The target was sex-regulated protein janus-B from Eumetazoa, possibly a single domain of it. The binding site ran along a helix bearing several acidic residues and extended onto nearby strands and loops.

Target sequence: MEEKLKSIEPVSIDAGTFKYILVKVYDPDNEETIGKFIVRGLASAEYHGDIYEVTTPDIEKLGFECECVGGGRIKHDPDAKTIHVYGYSQGYGRADHFVTCRLLKEKYPDYVKIDFSNDGY

Starting design, an 89-residue minibinder: SNLTEAEIEETVKHMNAADRARYEEIFGTIQMLERLLATPPFRDDPALKELHRDYQAKLKQYLRKMKRKIERLAARAAASGGPGALLLQ

Here is the predicted structure of the unmutated complex.
Amino acid sequence: MEEKLKSIEPVSIDAGTFKYILVKVYDPDNEETIGKFIVRGLASAEYHGDIYEVTTPDIEKLGFECECVGGGRIKHDPDAKTIHVYGYSQGYGRADHFVTCRLLKEKYPDYVKIDFSNDGY
Amino acid sequence: SNLTEAEIEETVKHMNAADRARYEEIFGTIQMLERLLATPPFRDDPALKELHRDYQAKLKQYLRKMKRKIERLAARAAASGGPGALLLQ
């Protein structure tokens, strides 16, 4: 299970401005010890629920369970090498954007600015 | 990955009390939202539409999770010969 967990990409986001979700992925038989957070953002998604529905099947096939722990929006400018995280999901609530930014910084260590606000929608 | 109506009925039938309470909360919220969205002036409210869509996704995922939970419990019981073996029939 630990090696399968590592195979799940921590961050998958598009360019532009789009909705995102923060998902807890965990082993149902070792819930307290085997798990991680992942970030998923899709420019094509109209709703946060749409992102969740496309995200979970492949993770479930690996034997993990998912819990969406919130959402928001991401403004990702790959040319400027900046990311801004903000807002919330109507159905899933506001993600812990600090956690999201920590994951983004690990994937994009060369970016000049990765920050968040708990304001907006 | 959507459950059929028969699969949903079987899954709900075998939920424990806590899991059923959670199911009923999600399902009840969807029913309330559908009643609001059927009624002017709420019919075109973008926040209610989004909440409704997000809750539909939440319910679908929750039902899949519960079905897998029941299957895991039944598989464990079958390995030990316990009461859960009947759930696989």

All structures and outcomes here were computed, with no affinity measurements behind them.

The binder engaged the target through its third helix. The early part of that helix met target Y47 and the loop from S89 to Y92, while the later part faced target E60, E65 and D29. Each variant was built on the running best, initially the starting design, and compared with it. All substitutions were in the binder.

## Variant 1: K65R

K65R left predicted binding about the same and was not kept. Like the lysine, the arginine lay against target E65 and hydrogen-bonded to the backbone of target C66. It lacked the lysine's hydrogen bond to target Y26, which suggested that this bond was dispensable.

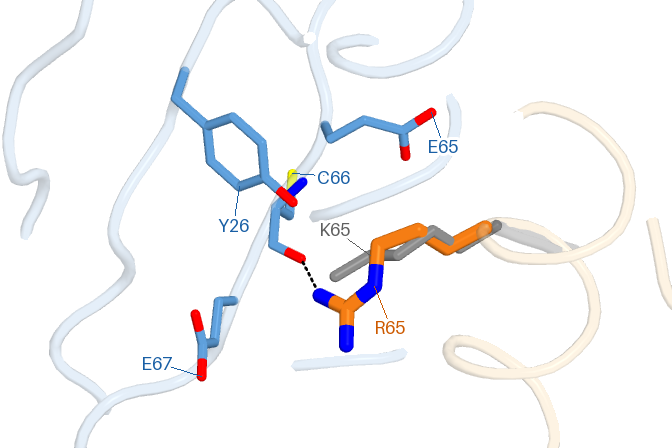
K65R beside target Y26, E65, C66 and E67, with the old side chain in gray, the new one in orange and target residues in blue. Each close-up shows one of several predicted models, with close polar atoms joined by dashes; the text follows the consensus of the predictions, so the two can differ.

## Variant 2: H14N

H14N scored level with the running best, so histidine stayed. The position sat in the binder's first helix, where neither side chain made a lasting contact with the target.

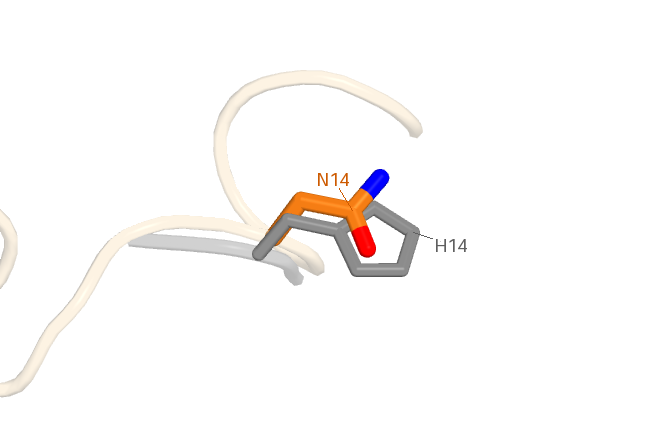
H14N, with no target residue near enough to be drawn.

## Variant 3: D54P/R68Q

With D54P/R68Q, computed binding went down sharply. Binder D54 had hydrogen-bonded to target S89 and the backbones of G49 and G91, nestled against G91 and Y92, and made a backbone hydrogen bond to Y92. Binder R68 had formed salt bridges with target E60 and E65.

The variant could not be placed reliably on the target, so its contacts were unknown. Proline lacks aspartate's hydrogen-bonding side chain and tends to distort helices, while glutamine lacks arginine's charge. Either could have contributed.

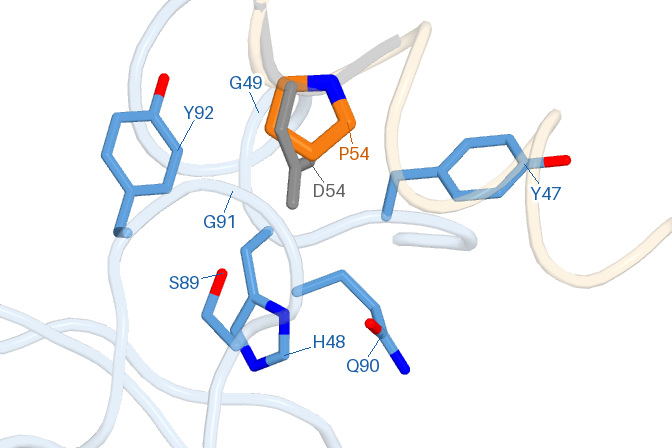
D54P laid onto the earlier design's pose, near target G49, S89, G91 and Y92.

## Variant 4: D54T

D54T alone ranked far lower than the running best, again without a trustworthy bound model. Threonine is small and polar, but its single hydroxyl probably could not replace a carboxylate that held several hydrogen bonds at once.

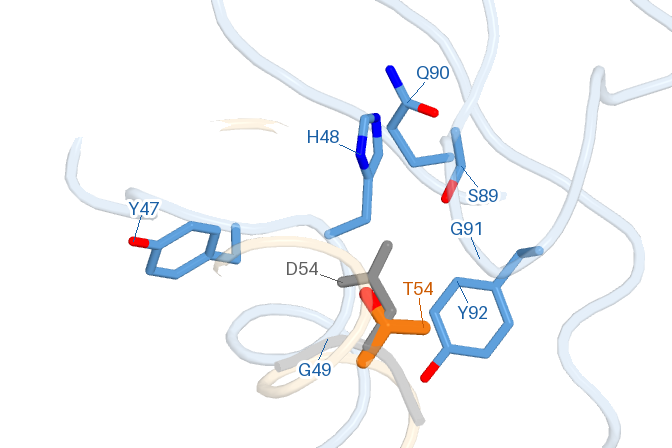
D54T among target Y47 to G49 and S89 to Y92.

## Variant 5: L51S/R53I

Predicted binding was much weaker for L51S/R53I. Serine still touched target Q90 and isoleucine still rested on target Y47, but the arginine's salt bridges to target D50 and E53 were gone.

Elsewhere, binder D54 lost its backbone hydrogen bond to target Y92, and binder K60 and R68 lost salt bridges to target E53 and E60, respectively. A new hydrogen bond from R68 to the E60 backbone and a salt bridge from binder R72 to target D29 evidently did not compensate. This variant alone could not apportion the loss between the two substitutions.

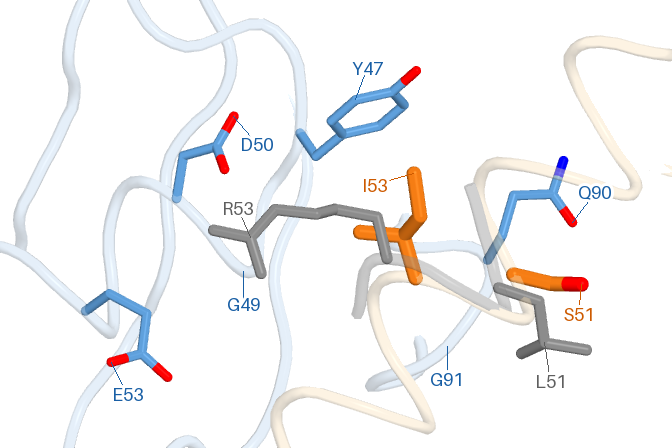
L51S/R53I with target Y47, D50, E53 and Q90.

## Variant 6: A47E

A47E was expected to reduce affinity. The alanine had only grazed target Q90, whereas glutamate packed against it, so the contacts did not explain the decline. More contact was no guarantee of a better prediction.

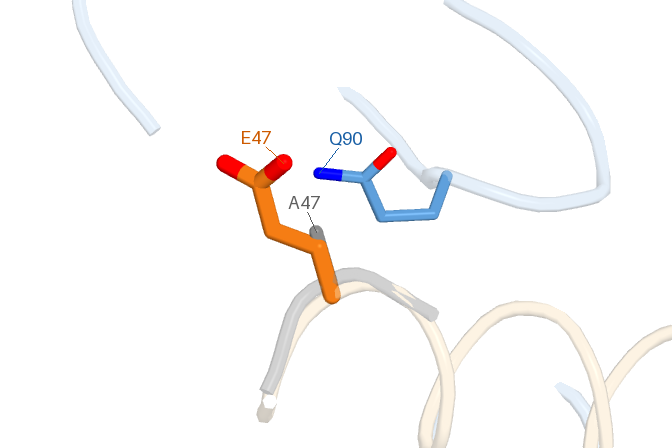
A47E next to target Q90.

## Variant 7: Y55Q/R68K

Y55Q/R68K scored far below the running best. Binder position 55 made only glancing contact with target G91 before and after. At 68, lysine scarcely reached target E60 and formed neither of the arginine's salt bridges. Binder K65 also lost its bond to the target C66 backbone, and binder R76 its salt bridge to target D29.

Arginine's longer reach and broad charged head may have mattered beyond charge alone, although a cost from removing the tyrosine could not be excluded.

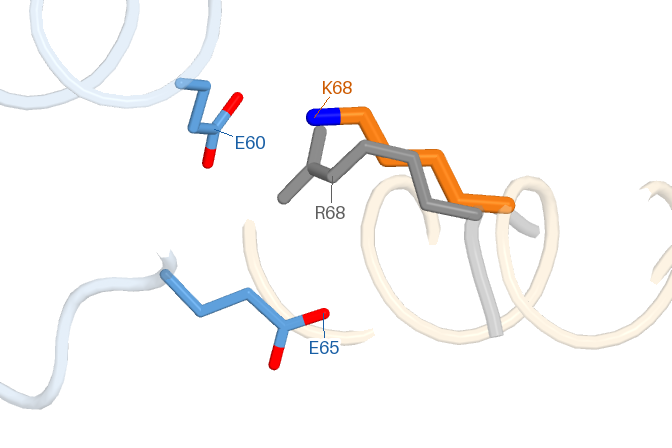
R68K facing target E60 and E65.

## Variant 8: A47P/D54N

Computed binding fell steeply with A47P/D54N, and no dependable pose emerged. Asparagine resembles aspartate in shape but is neutral and swaps an acceptor oxygen for a donor group, which may have upset the bonds to target G49, S89 and G91. Proline at 47 could also have disturbed the binding helix, so the cause remained unresolved.

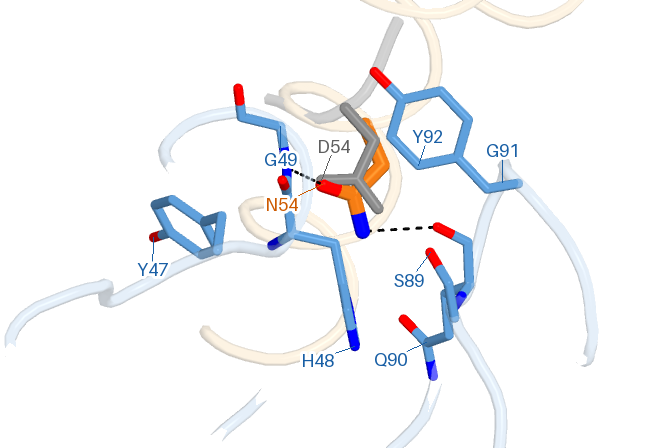
D54N with target G49, S89, G91 and Y92.

## Variant 9: R53K/K58F

R53K/K58F ranked lower than the running best. Lysine at 53 kept the contact with target Y47 but not the salt bridges to D50 and E53. Binder K58 had hydrogen-bonded to the target G91 backbone and leaned on Y92, whereas phenylalanine lost the bond and merely brushed the ring. Both positions gave up contacts, so neither could be singled out.

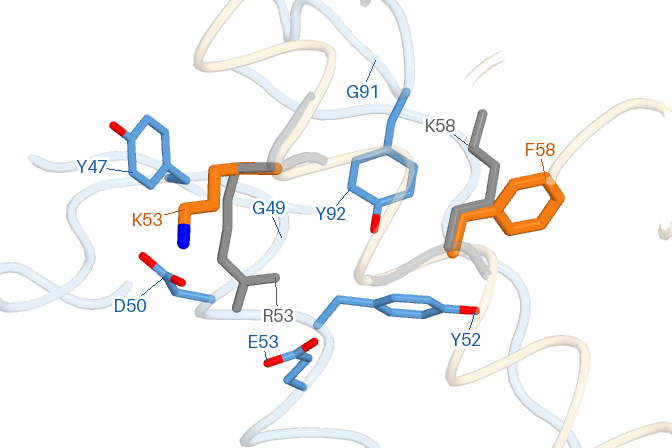
R53K/K58F with target Y47, D50, E53, G91 and Y92.

## Variant 10: K58M

K58M was expected to enhance affinity and became the running best. Methionine gave up the hydrogen bond to target G91, stayed packed against target Y92 and gained a backbone hydrogen bond to that tyrosine. A flexible, uncharged side chain plausibly suited the aromatic surface, covering it without the cost of partly burying a charge.

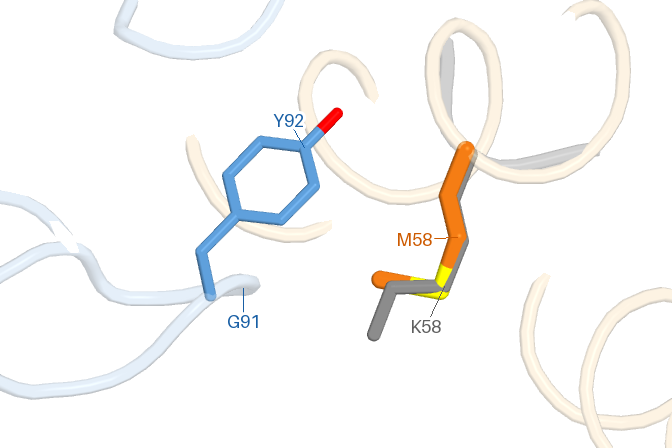
K58M beside target G91 and Y92.

## Variant 11: P41K/M58W

P41K/M58W scored above the methionine design, and both substitutions were carried forward. Tryptophan lay against target Y92, although the backbone hydrogen bond at 58 disappeared, as did the salt bridge between binder E50 and target K19.

Position 41, in a binder loop, had no persistent target contact as either residue. That made packing by the broad indole ring the likelier explanation, but neither substitution was tested alone.

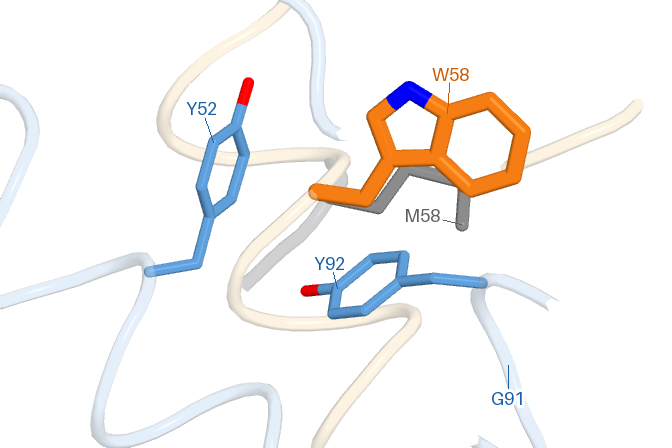
M58W with target Y52, G91 and Y92.

## Variant 12: Q61V

Predicted binding was stronger with Q61V, which joined the running best. Glutamine had packed against target Y52 and T56 while hydrogen-bonding to Y52 and the C66 backbone. Valine kept only the packing.

A polar group must shed water to bond across an interface, so those hydrogen bonds may have brought little net benefit. A compact hydrophobic side chain could cover the same patch without that penalty.

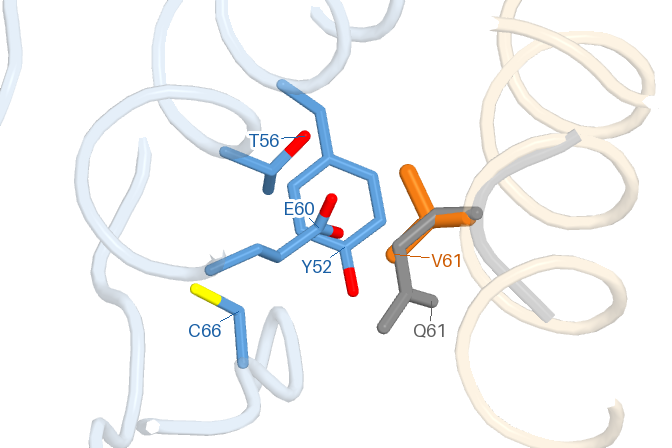
Q61V among target Y52, T56, E60 and C66.

## Variant 13: D54I

D54I sent computed binding far down and left the bound arrangement uncertain. Isoleucine's side chain could offer no hydrogen bonds to target G49, S89 or G91. Together with the threonine result, this suggested a specific need for aspartate's compact carboxylate, even with the substitutions at 58 and 61 in place.

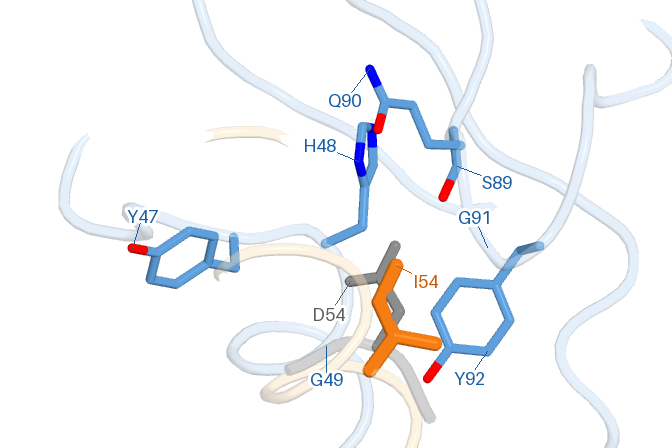
D54I near target G49, S89, G91 and Y92.

## Variant 14: L51R

L51R ranked alongside the running best and was not adopted. Arginine lay against target Q90 as leucine had. Binder D54 gained a hydrogen bond to the target H48 backbone and binder K65 a salt bridge to target E67, with no evident net benefit.

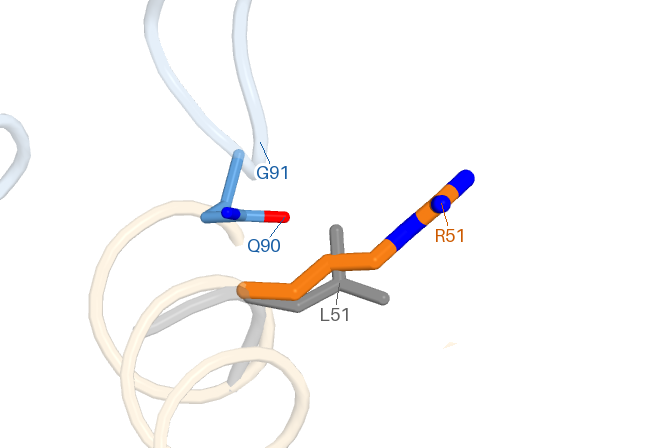
L51R beside target Q90 and G91.

## Variant 15: L51M

With L51M, predicted binding was essentially unchanged, and leucine stayed. Methionine preserved the contact with target Q90, and binder A47 now settled against that glutamine too. Position 51 thus appeared to accept several sizeable side chains, charged or not.

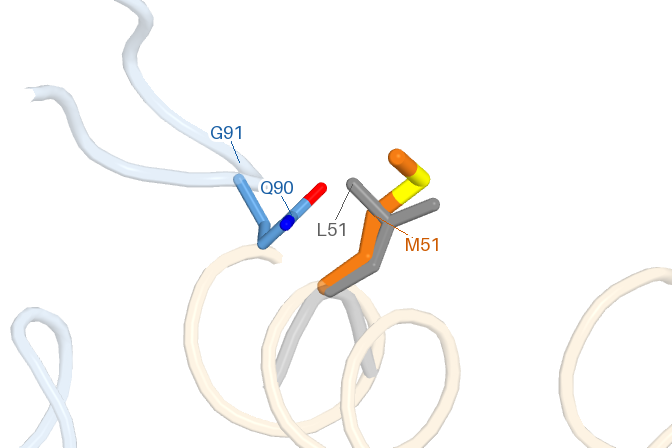
L51M beside target Q90 and G91.

## Variant 16: R72E

R72E scored below the running best. The arginine had rested on target P28 and formed a salt bridge with target E65. Glutamate lost both contacts and put a negative charge near target D29, where repulsion was likely. A new salt bridge between binder R22 and target E67 apparently did not make up the difference.

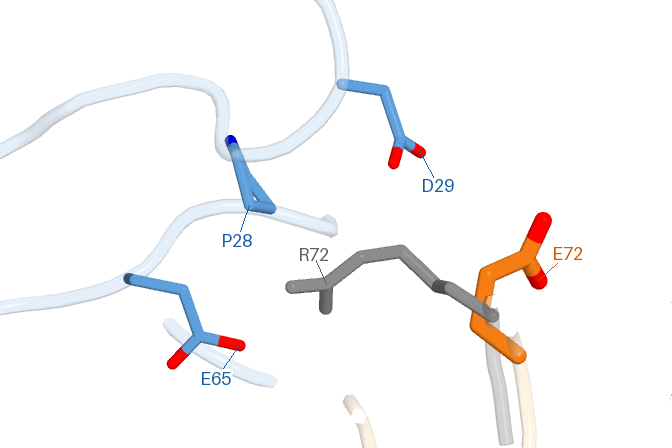
R72E with target P28, D29 and E65.

## Variant 17: R53I

R53I alone left computed binding about where it was and was not retained. Isoleucine kept the contact with target Y47 but lost the packing against D50 and the salt bridges to D50 and E53. Meanwhile, binder R22 paired with target E67, and binder A57 came against target E53.

The salt bridges from 53 therefore seemed dispensable here. The large drop for L51S/R53I may have come from the serine or from the combination, though that variant was built on a different running best.

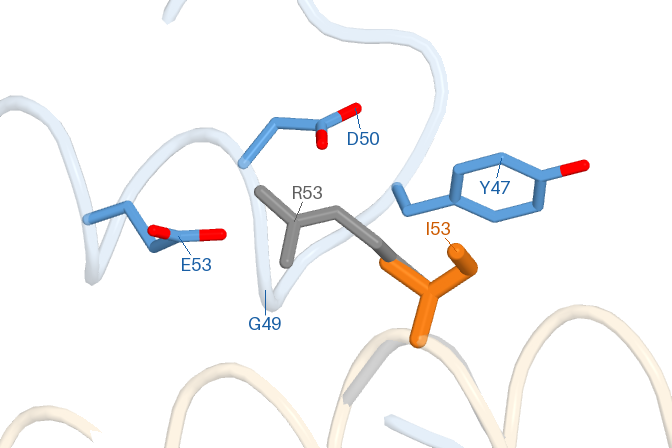
R53I with target Y47, G49, D50 and E53.

## The overall best design

The best design was variant 12, which differed from the start by P41K/K58W/Q61V. It ranked far higher than the starting design, and its interface was predicted with confidence.

Final sequence: SNLTEAEIEETVKHMNAADRARYEEIFGTIQMLERLLATPKFRDDPALKELHRDYQAWLKVYLRKMKRKIERLAARAAASGGPGALLLQ

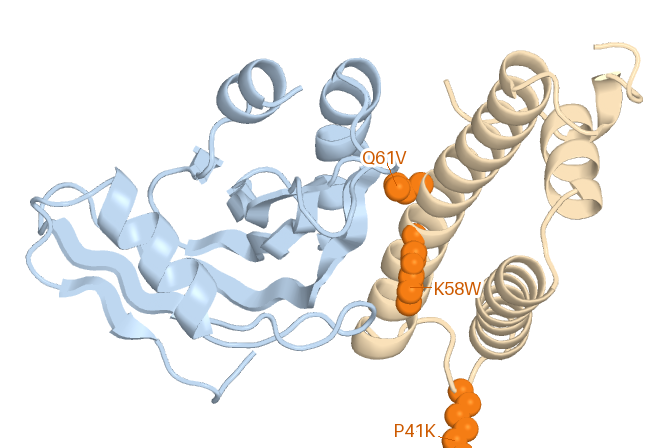
The whole final complex, with the target in pale blue, the binder in pale orange and side chains that differ from the start as orange spheres.

## What the predictions favored

The predictions favored a single binding helix anchored by aspartate at 54, hydrogen-bonded to target G49, S89 and G91. Nearby, they preferred methionine over lysine at 58 against target Y92, with tryptophan better still when accompanied by P41K, and valine at 61 against target Y52 and T56. Phenylalanine at 58, tried only with R53K, made little contact, so an aromatic ring did not ensure a fit.

Farther along, binder arginines at 64, 68, 72 and 76 complemented target E60, E65 and D29, although only 72 was tested alone. There was more latitude at binder 51 (leucine, methionine or arginine), 65 (lysine or arginine) and, in the final design, 53 (arginine or isoleucine).

The changes to avoid were replacing binder D54 and placing glutamate at 47 or 72. Paired substitutions also argued, less directly, against proline in the binding helix, serine at 51, glutamine at 55 and shorter replacements for arginine at 68.